Tuning a helical minibinder against glycine cleavage system H protein

The surface this binder covers on the bacterial glycine cleavage system H protein is made of beta strands, neighbouring loops and a short stretch of helix. Valines and a phenylalanine lie exposed there among acidic side chains. The binder is an 86-residue helical miniprotein. All the structures and binding effects described here are computed, not measured.

Target sequence: MNIPADLRYTKDHEWVRLENGVATIGITDYAQGELGDIVFVEMDVAEGDEVEAEAAFGTVEAVKTVSELFAPLAGTVESINEDLEDAPETVNSAPYGDGWMIRITTDDDGSGLMSAEEYAHMIGADS

Starting binder: PLSPKEVRTLKSLVKAQARVIEFKKQMSDKSELKNDEDLFERLEKKFLKIMKKYFEEGSDNEEVDYLYEIAKKLKKIFDELVAANQ

Here is the predicted structure of the unmutated complex.
Amino acid sequence: MNIPADLRYTKDHEWVRLENGVATIGITDYAQGELGDIVFVEMDVAEGDEVEAEAAFGTVEAVKTVSELFAPLAGTVESINEDLEDAPETVNSAPYGDGWMIRITTDDDGSGLMSAEEYAHMIGADS
Amino acid sequence: PLSPKEVRTLKSLVKAQARVIEFKKQMSDKSELKNDEDLFERLEKKFLKIMKKYFEEGSDNEEVDYLYEIAKKLKKIFDELVAANQ
């Protein structure tokens, strides 16, 4: 179970990498394992859209279940990972790398999100 | 007419439906078979929503027509797999 120490996390199993006012967002290694093989990813937002924290921005269709994707922070959509349209399985193979989903421009510093240690405790990975 | 993105979405949905069929051929757990049926139906619903727009606009696009023919074949294959697992 990979939980990078330099990321912030949500209770809905999203991760956030904050760099220079831009949040890169995806789902965790734990979440992709619980979903199983991902067959389709749909983004319900476009570049320039404003999103509120906890608002749905897309959907993941997987073998075991479907999951909505929620924005961890408020901001403006800067970009969407269009590669997931052709290769949704990248979310399974590289959830923290090429499997990223959206980037938003935000003034939020992520202090309200979980640390890696808090997230690991929540999913029972620290025992 | 359908946008280039809408055509790519149709292609993604056909690939997803085909992937669900592959999973169903490999599975023996009946509870997972039910989940596969729900997944296929959701993908099919998304596909047909875009196709409804395509038909209503009266567009003539060979790639879209081909994707529709593939989707119909995939539906038939899926229904046969469901029936065989009864």
């Amino acid at each position: 179970m990979n939980i990078p120490a330099d990321l912030r996390y949500t209770k809905d199993h999203e991760w956030v990498r904050l760099e220079n006012g831009v949040a890169t967002i995806g789902i965790t290694d734990y979440a992709q394992g619980e979903l199983g093989d991902i067959v389709f990813v749909e983004m319900d937002v476009a570049e320039g859209d404003e999103v509120e924290a906890e608002a749905a921005f897309g959907t993941v269709e997987a073998v075991k279940t479907v999951s909505e994707l929620f924005a961890p922070l408020a901001g403006t959509v800067e970009s969407i990972n269009e590669d997931l349209e052709d290769a949704p399985e990248t979310v399974n193979s590289a959830p923290y790398g090429d499997g990223w989903m959206i980037r938003i421009t935000t003034d939020d510093d992520g202090s309200g999100l979980m640390s890696a240690e808090e997230y690991a405790h929540m999913i029972g990975a620290d025992s | 007419p359908l946008s280039p993105k809408e055509v790519r979405t149709l292609k993604s949905l056909v690939k997803a439906q085909a992937r669900v069929i592959e999973f169903k051929k490999q599975m023996s757990d009946k509870s997972e078979l039910k989940n596969d049926e729900d997944l296929f139906e959701r993908l099919e619903k998304k596909f047909l929503k875009i196709m409804k727009k395509y038909f209503e606009e009266g567009s003539d696009n060979e790639e879209v027509d081909y994707l529709y023919e593939i989707a119909k074949k995939l539906k038939k294959i899926f229904d046969e797999l469901v029936a065989a697992n009864q």

Each trial makes one or two substitutions in the working design, the best binder so far.

Trial 1 is p.Arg19Leu + p.Phe23Lys, in the binder's first helix. Arg19 rests on target Val39, and Phe23 on target Asp37 and Val63. In silico, the pair should lower affinity. Both new residues keep those partners, and Lys23 adds a salt bridge to Asp37, so the contacts alone do not explain the decline.

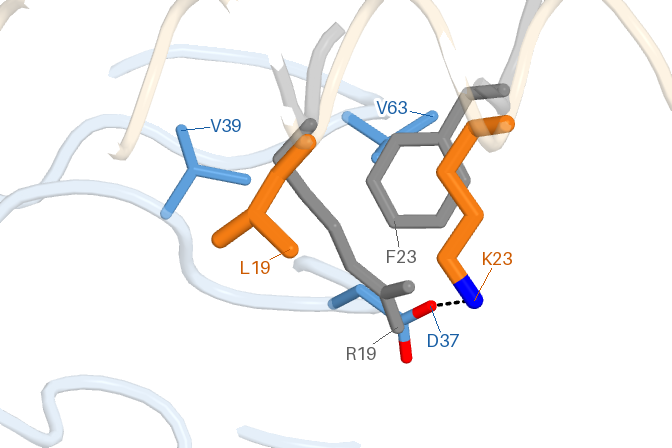
The p.Arg19Leu + p.Phe23Lys substitutions, with old side chains in gray, new ones in orange, and target Asp37, Val39 and Val63 in blue. These views use one predicted model apiece and draw its polar contacts as dashes; only those that persist from model to model count as bonds in the text.

Trial 2, p.Asn35Val + p.Lys46Ser, moves to the second helix. Asn35 grazes target Val63 and Lys64, while Lys46 lies against target Phe40 and forms salt bridges with Glu42 and Glu61. As a result of the pair, much of the predicted affinity is lost. No reliable bound arrangement emerges. Serine lacks lysine's reach and charge, a likely cause, though neither change is tested alone.

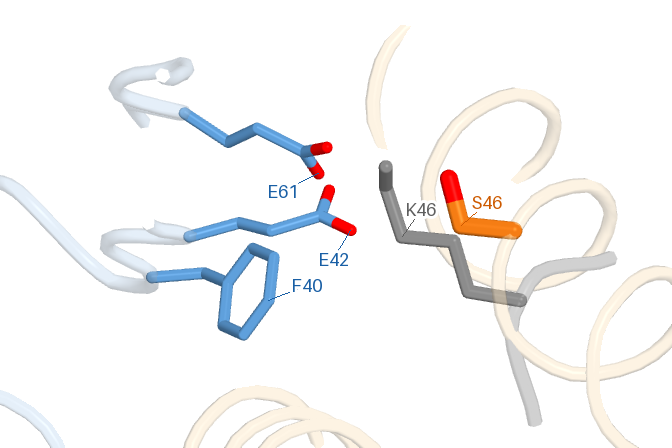
The p.Lys46Ser substitution beside target Phe40, Glu42 and Glu61.

Trial 3 is p.Ser12Ala + p.Phe23Leu. Ser12 touches target Phe40 and Glu85, hydrogen bonding to the latter's backbone, and Phe23 covers target Asp37 and Val63. The computed verdict is improved binding, and both substitutions enter the working design. Ala12 keeps only Phe40, Leu23 brushes the old partners, and binder Arg19 gains a salt bridge to target Asp37. The smaller leucine may make room for that bridge, but either substitution could be responsible.

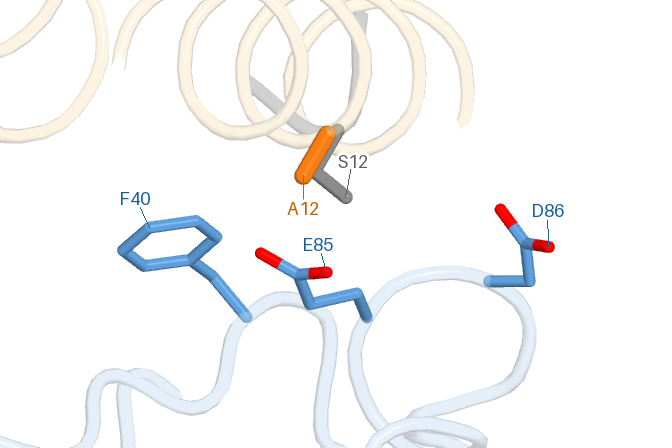
The p.Ser12Ala substitution with target Phe40, Glu85 and Asp86.

Trial 4, p.Lys46Tyr, replaces the lysine that spans target Phe40, Glu42 and Glu61. Versus the working design, this variant is predicted to be much the weaker binder. Its position on the target is uncertain. Tyrosine, like serine, cannot form salt bridges with the glutamates, which suggests that positive charge matters here.

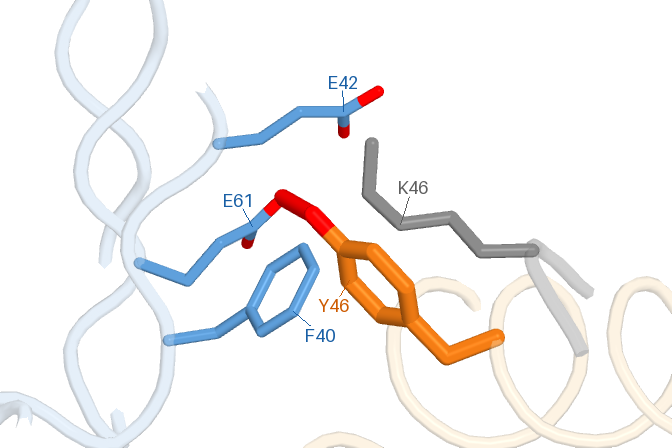
The p.Lys46Tyr substitution with target Phe40, Glu42 and Glu61.

Trial 5 is p.Val20Trp + p.Arg42Tyr. Val20 just reaches target Val39, while Arg42, in the second helix, pairs with target Glu61 and leans on Val66. In silico, these changes should lower affinity sharply. The modelled complex is too doubtful to show new contacts. Crowding by tryptophan, loss of the salt bridge, or both could be at work.

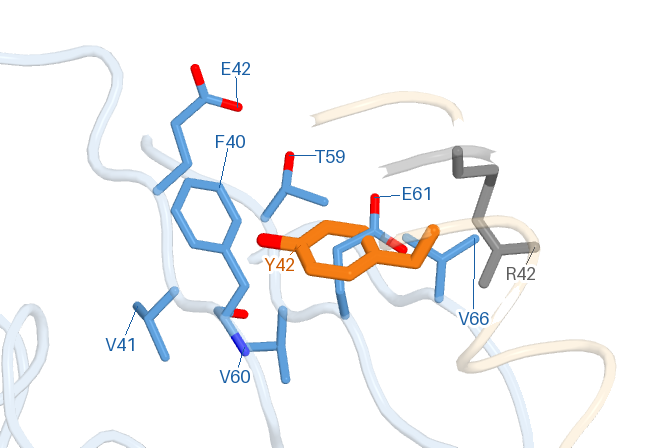
The p.Arg42Tyr substitution, overlaid on the earlier design's pose, with target Phe40, Val41, Glu42, Thr59, Val60, Glu61 and Val66.

Trial 6, p.Ala16Leu, changes a first-helix residue whose methyl group sits on target Val39. With this substitution, a large share of the predicted affinity is lost. The binder cannot be placed with confidence, perhaps because the helix lies too close to the target strand for leucine to fit.

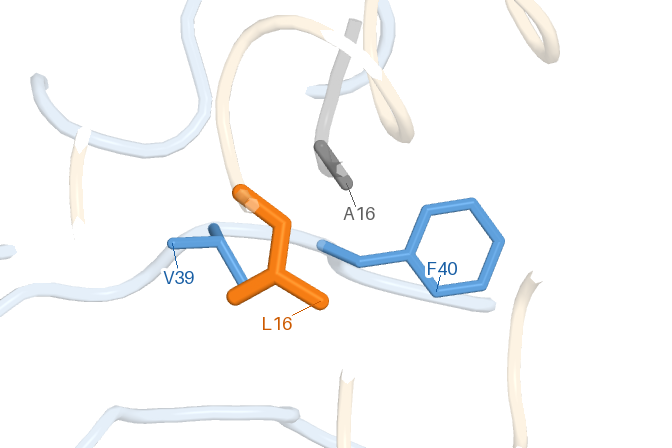
The p.Ala16Leu substitution, overlaid on the earlier design's pose, with target Val39 and Phe40.

Trial 7, p.Ala16Phe, puts a ring at that same contact with target Val39. The computed call is greatly weakened binding. Again there is no dependable arrangement. Branched and aromatic replacements fare alike, so size is the likely problem.

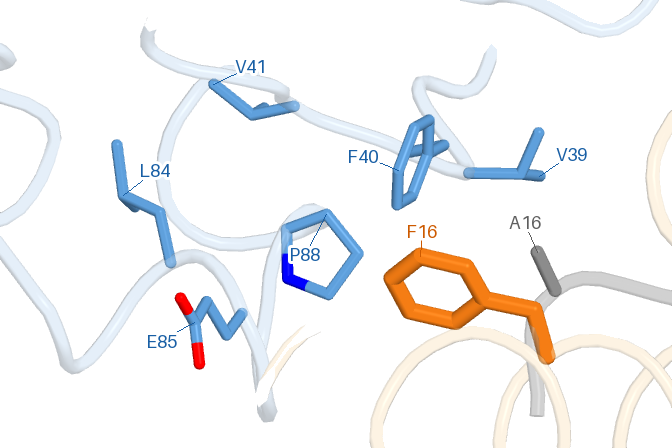
The p.Ala16Phe substitution among target Val39, Phe40, Val41, Leu84, Glu85 and Pro88.

Trial 8 is p.Arg19Tyr. Arg19 now bridges to target Asp37 while lying along Val39. Against the working design, the variant is expected to bind far more weakly. Its contacts cannot be resolved. Arginine offers a greasy stem for the valine and a charged tip for the aspartate, a combination that tyrosine probably cannot replace.

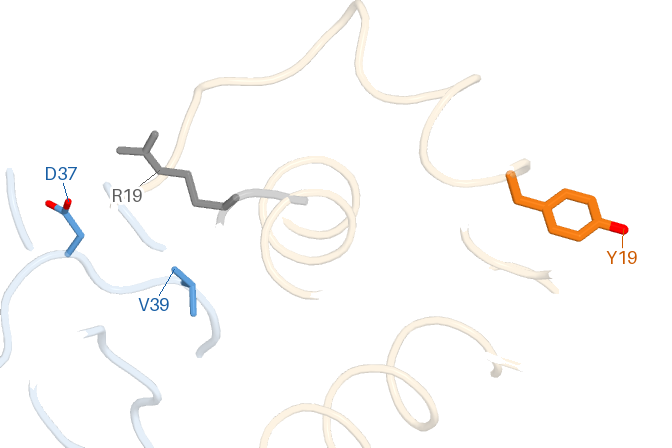
The p.Arg19Tyr substitution, overlaid on the earlier design's pose, with target Asp37 and Val39.

Trial 9 is p.Arg8Val + p.Leu13Tyr, both in the first helix. Arg8 forms a salt bridge with target Glu85, and Leu13 meets target Phe40. In silico, affinity should fall steeply. No trustworthy complex results. The missing charge and the bulkier ring beside Phe40 are both plausible causes.

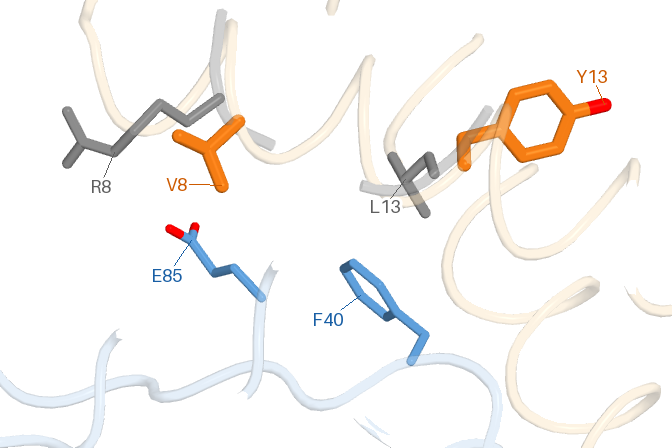
The p.Arg8Val + p.Leu13Tyr substitutions, overlaid on the earlier design's pose, with target Phe40 and Glu85.

Trial 10, p.Arg8Tyr, changes only the arginine paired with target Glu85. As a result, predicted affinity is lost. Tyr8 merely skims the glutamate, suggesting that the salt bridge makes a real contribution.

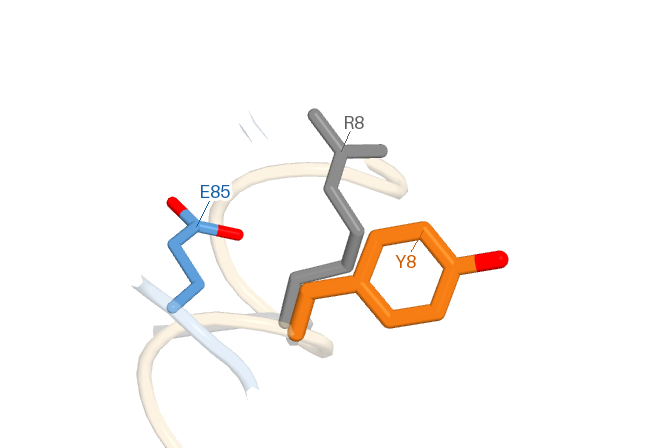
The p.Arg8Tyr substitution beside target Glu85.

Trial 11 is p.Ala12Tyr + p.Leu39Met. Ala12 touches target Phe40, and Leu39, in the binder's second helix, touches target Val39 and Glu61. The prediction is greatly weakened binding. Yet Tyr12 adds target Glu85 and Asp86, Met39 adds target Ala62, binder Lys15 bridges to Asp86, and binder Ala16 reaches Phe40. Binder Lys46, meanwhile, leaves Phe40. Extra bulk may shift the helices, but the contacts do not readily explain so large a drop.

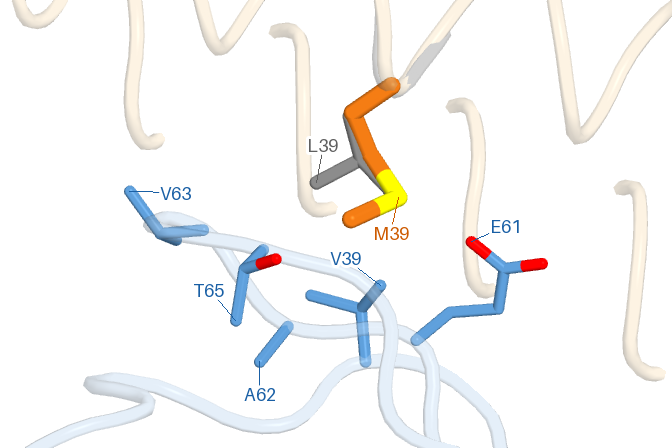
The p.Leu39Met substitution with target Val39, Glu61, Ala62, Val63 and Thr65.

Trial 12 is p.Leu23Met + p.Arg42Tyr. Leu23 lightly contacts target Asp37 and Val63, while Arg42 engages target Glu61 and Val66. Versus the working design, this is predicted to be a far weaker binder, with no clear placement. Both variants carrying Tyr42 fare badly, which points toward the lost salt bridge without isolating it.

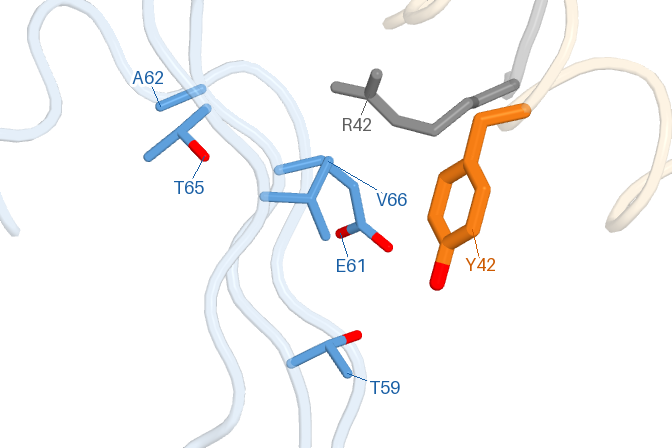
The p.Arg42Tyr substitution with target Thr59, Glu61, Ala62, Thr65 and Val66.

Trial 13, p.Gln17Phe + p.Ile70Glu, alters the first and third helices at residues with no lasting target contact. In silico, the pair should raise affinity, and both are kept. Neither newcomer engages the target steadily, and binder Lys5 loses its salt bridge to target Glu85. The contacts leave the gain unexplained, though an effect on the binder's own fold is possible.

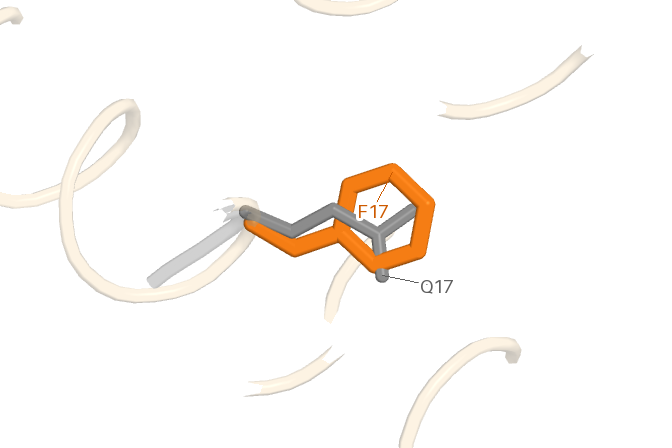
The p.Gln17Phe substitution, with no target residue near enough to draw.

Trial 14, p.Arg8Asn + p.Leu13Tyr, returns to the arginine bridging to target Glu85 and the leucine against target Phe40. As a result of these changes, much predicted affinity is lost. Asn8 hardly reaches Glu85, although binder Lys5 regains its bridge there. Tyr13 still meets Phe40, but binder Lys46 stops packing against target Phe40 and Glu61. Losing arginine probably hurts, and tyrosine may also displace Lys46.

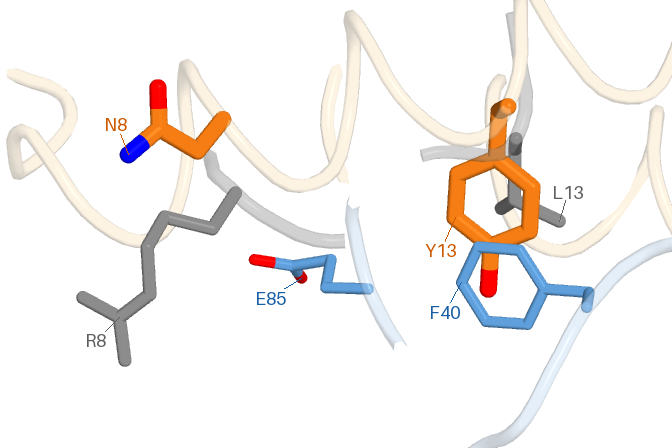
The p.Arg8Asn + p.Leu13Tyr substitutions with target Phe40 and Glu85.

Trial 15, p.Asp36Leu, replaces a second-helix aspartate that only grazes target Val63. The computed call is improved binding, so the substitution is carried forward. Leu36 settles against Val63, and binder Arg8 adds packing against target Glu85. Leucine likely suits the nonpolar valine better, and removing a negative charge may help near an acidic target.

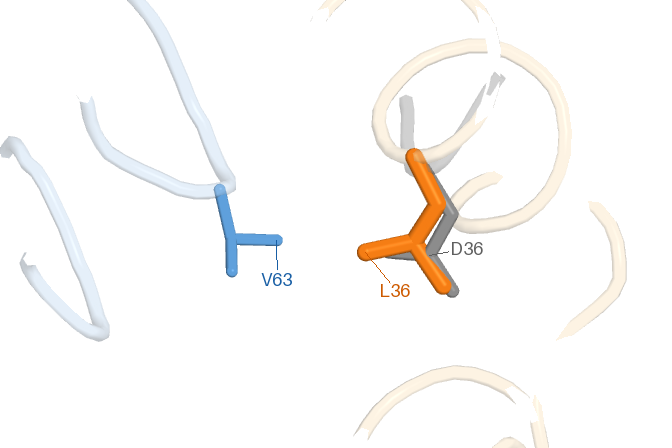
The p.Asp36Leu substitution beside target Val63.

Trial 16 is p.Leu39Ile. Binder Leu39 now nestles among target Val39, Glu61, Ala62 and Val63. Compared with the working design, the variant is expected to be the weaker binder. Ile39 retains only Ala62. Contacts along the first helix also rearrange, with Ala16 trading target Val39 for Phe40, and Lys5 trading the backbone of target Met43 for Glu85. Branching nearer the backbone probably fits this spot less well.

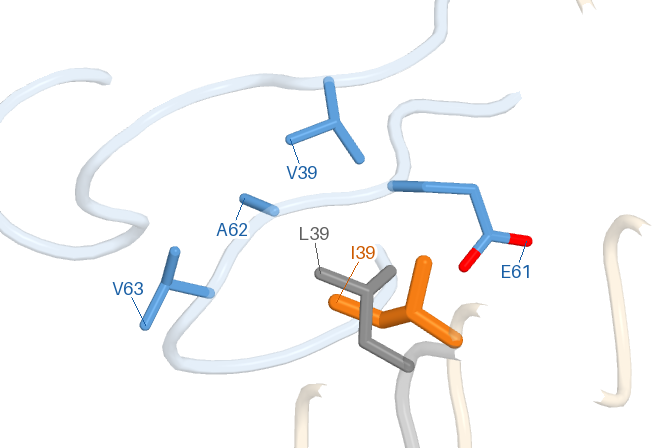
The p.Leu39Ile substitution with target Val39, Glu61, Ala62 and Val63.

Trial 17 is p.Leu36Trp + p.Lys46Gln. Leu36 rests on target Val63, and Lys46 engages target Phe40, Glu42 and Glu61. In silico, the pair should lower affinity. Trp36 keeps Val63, but Gln46 makes only a hydrogen bond to Glu61. Lost salt bridges would fit the other results at position 46, though tryptophan may contribute.

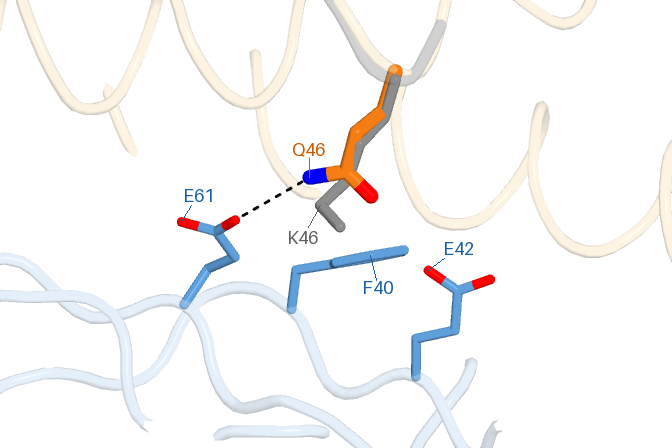
The p.Lys46Gln substitution with target Phe40, Glu42 and Glu61.

The best design overall comes from trial 15 and carries p.Ser12Ala + p.Gln17Phe + p.Phe23Leu + p.Asp36Leu + p.Ile70Glu. It is predicted to bind far better than the start, with a confidently modelled interface.

Final binder: PLSPKEVRTLKALVKAFARVIELKKQMSDKSELKNLEDLFERLEKKFLKIMKKYFEEGSDNEEVDYLYEEAKKLKKIFDELVAANQ

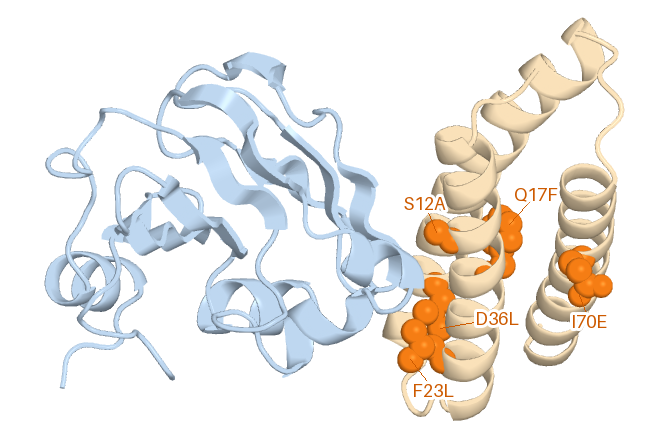
The final complex, with the target in pale blue, the binder in pale orange, and side chains that differ from the start as orange spheres.

The predictions favor a binder that answers this target's acids with long, positive side chains: Arg8 for target Glu85, Arg19 for Asp37, Arg42 for Glu61, and Lys46 for Glu42 and Glu61. Every variant that neutralizes one of them is predicted to bind more weakly, although Arg42 is never changed alone.

Over the target's Val39, Phe40 and Val63, the predictions favor closely fitting nonpolar residues, with alanine at binder positions 12 and 16 and leucine at 13, 36 and 39. They argue against bulk at 16, aspartate at 36 and isoleucine at 39, and, less certainly because the evidence comes from paired substitutions, against large aromatic rings at 12, 13 and 20.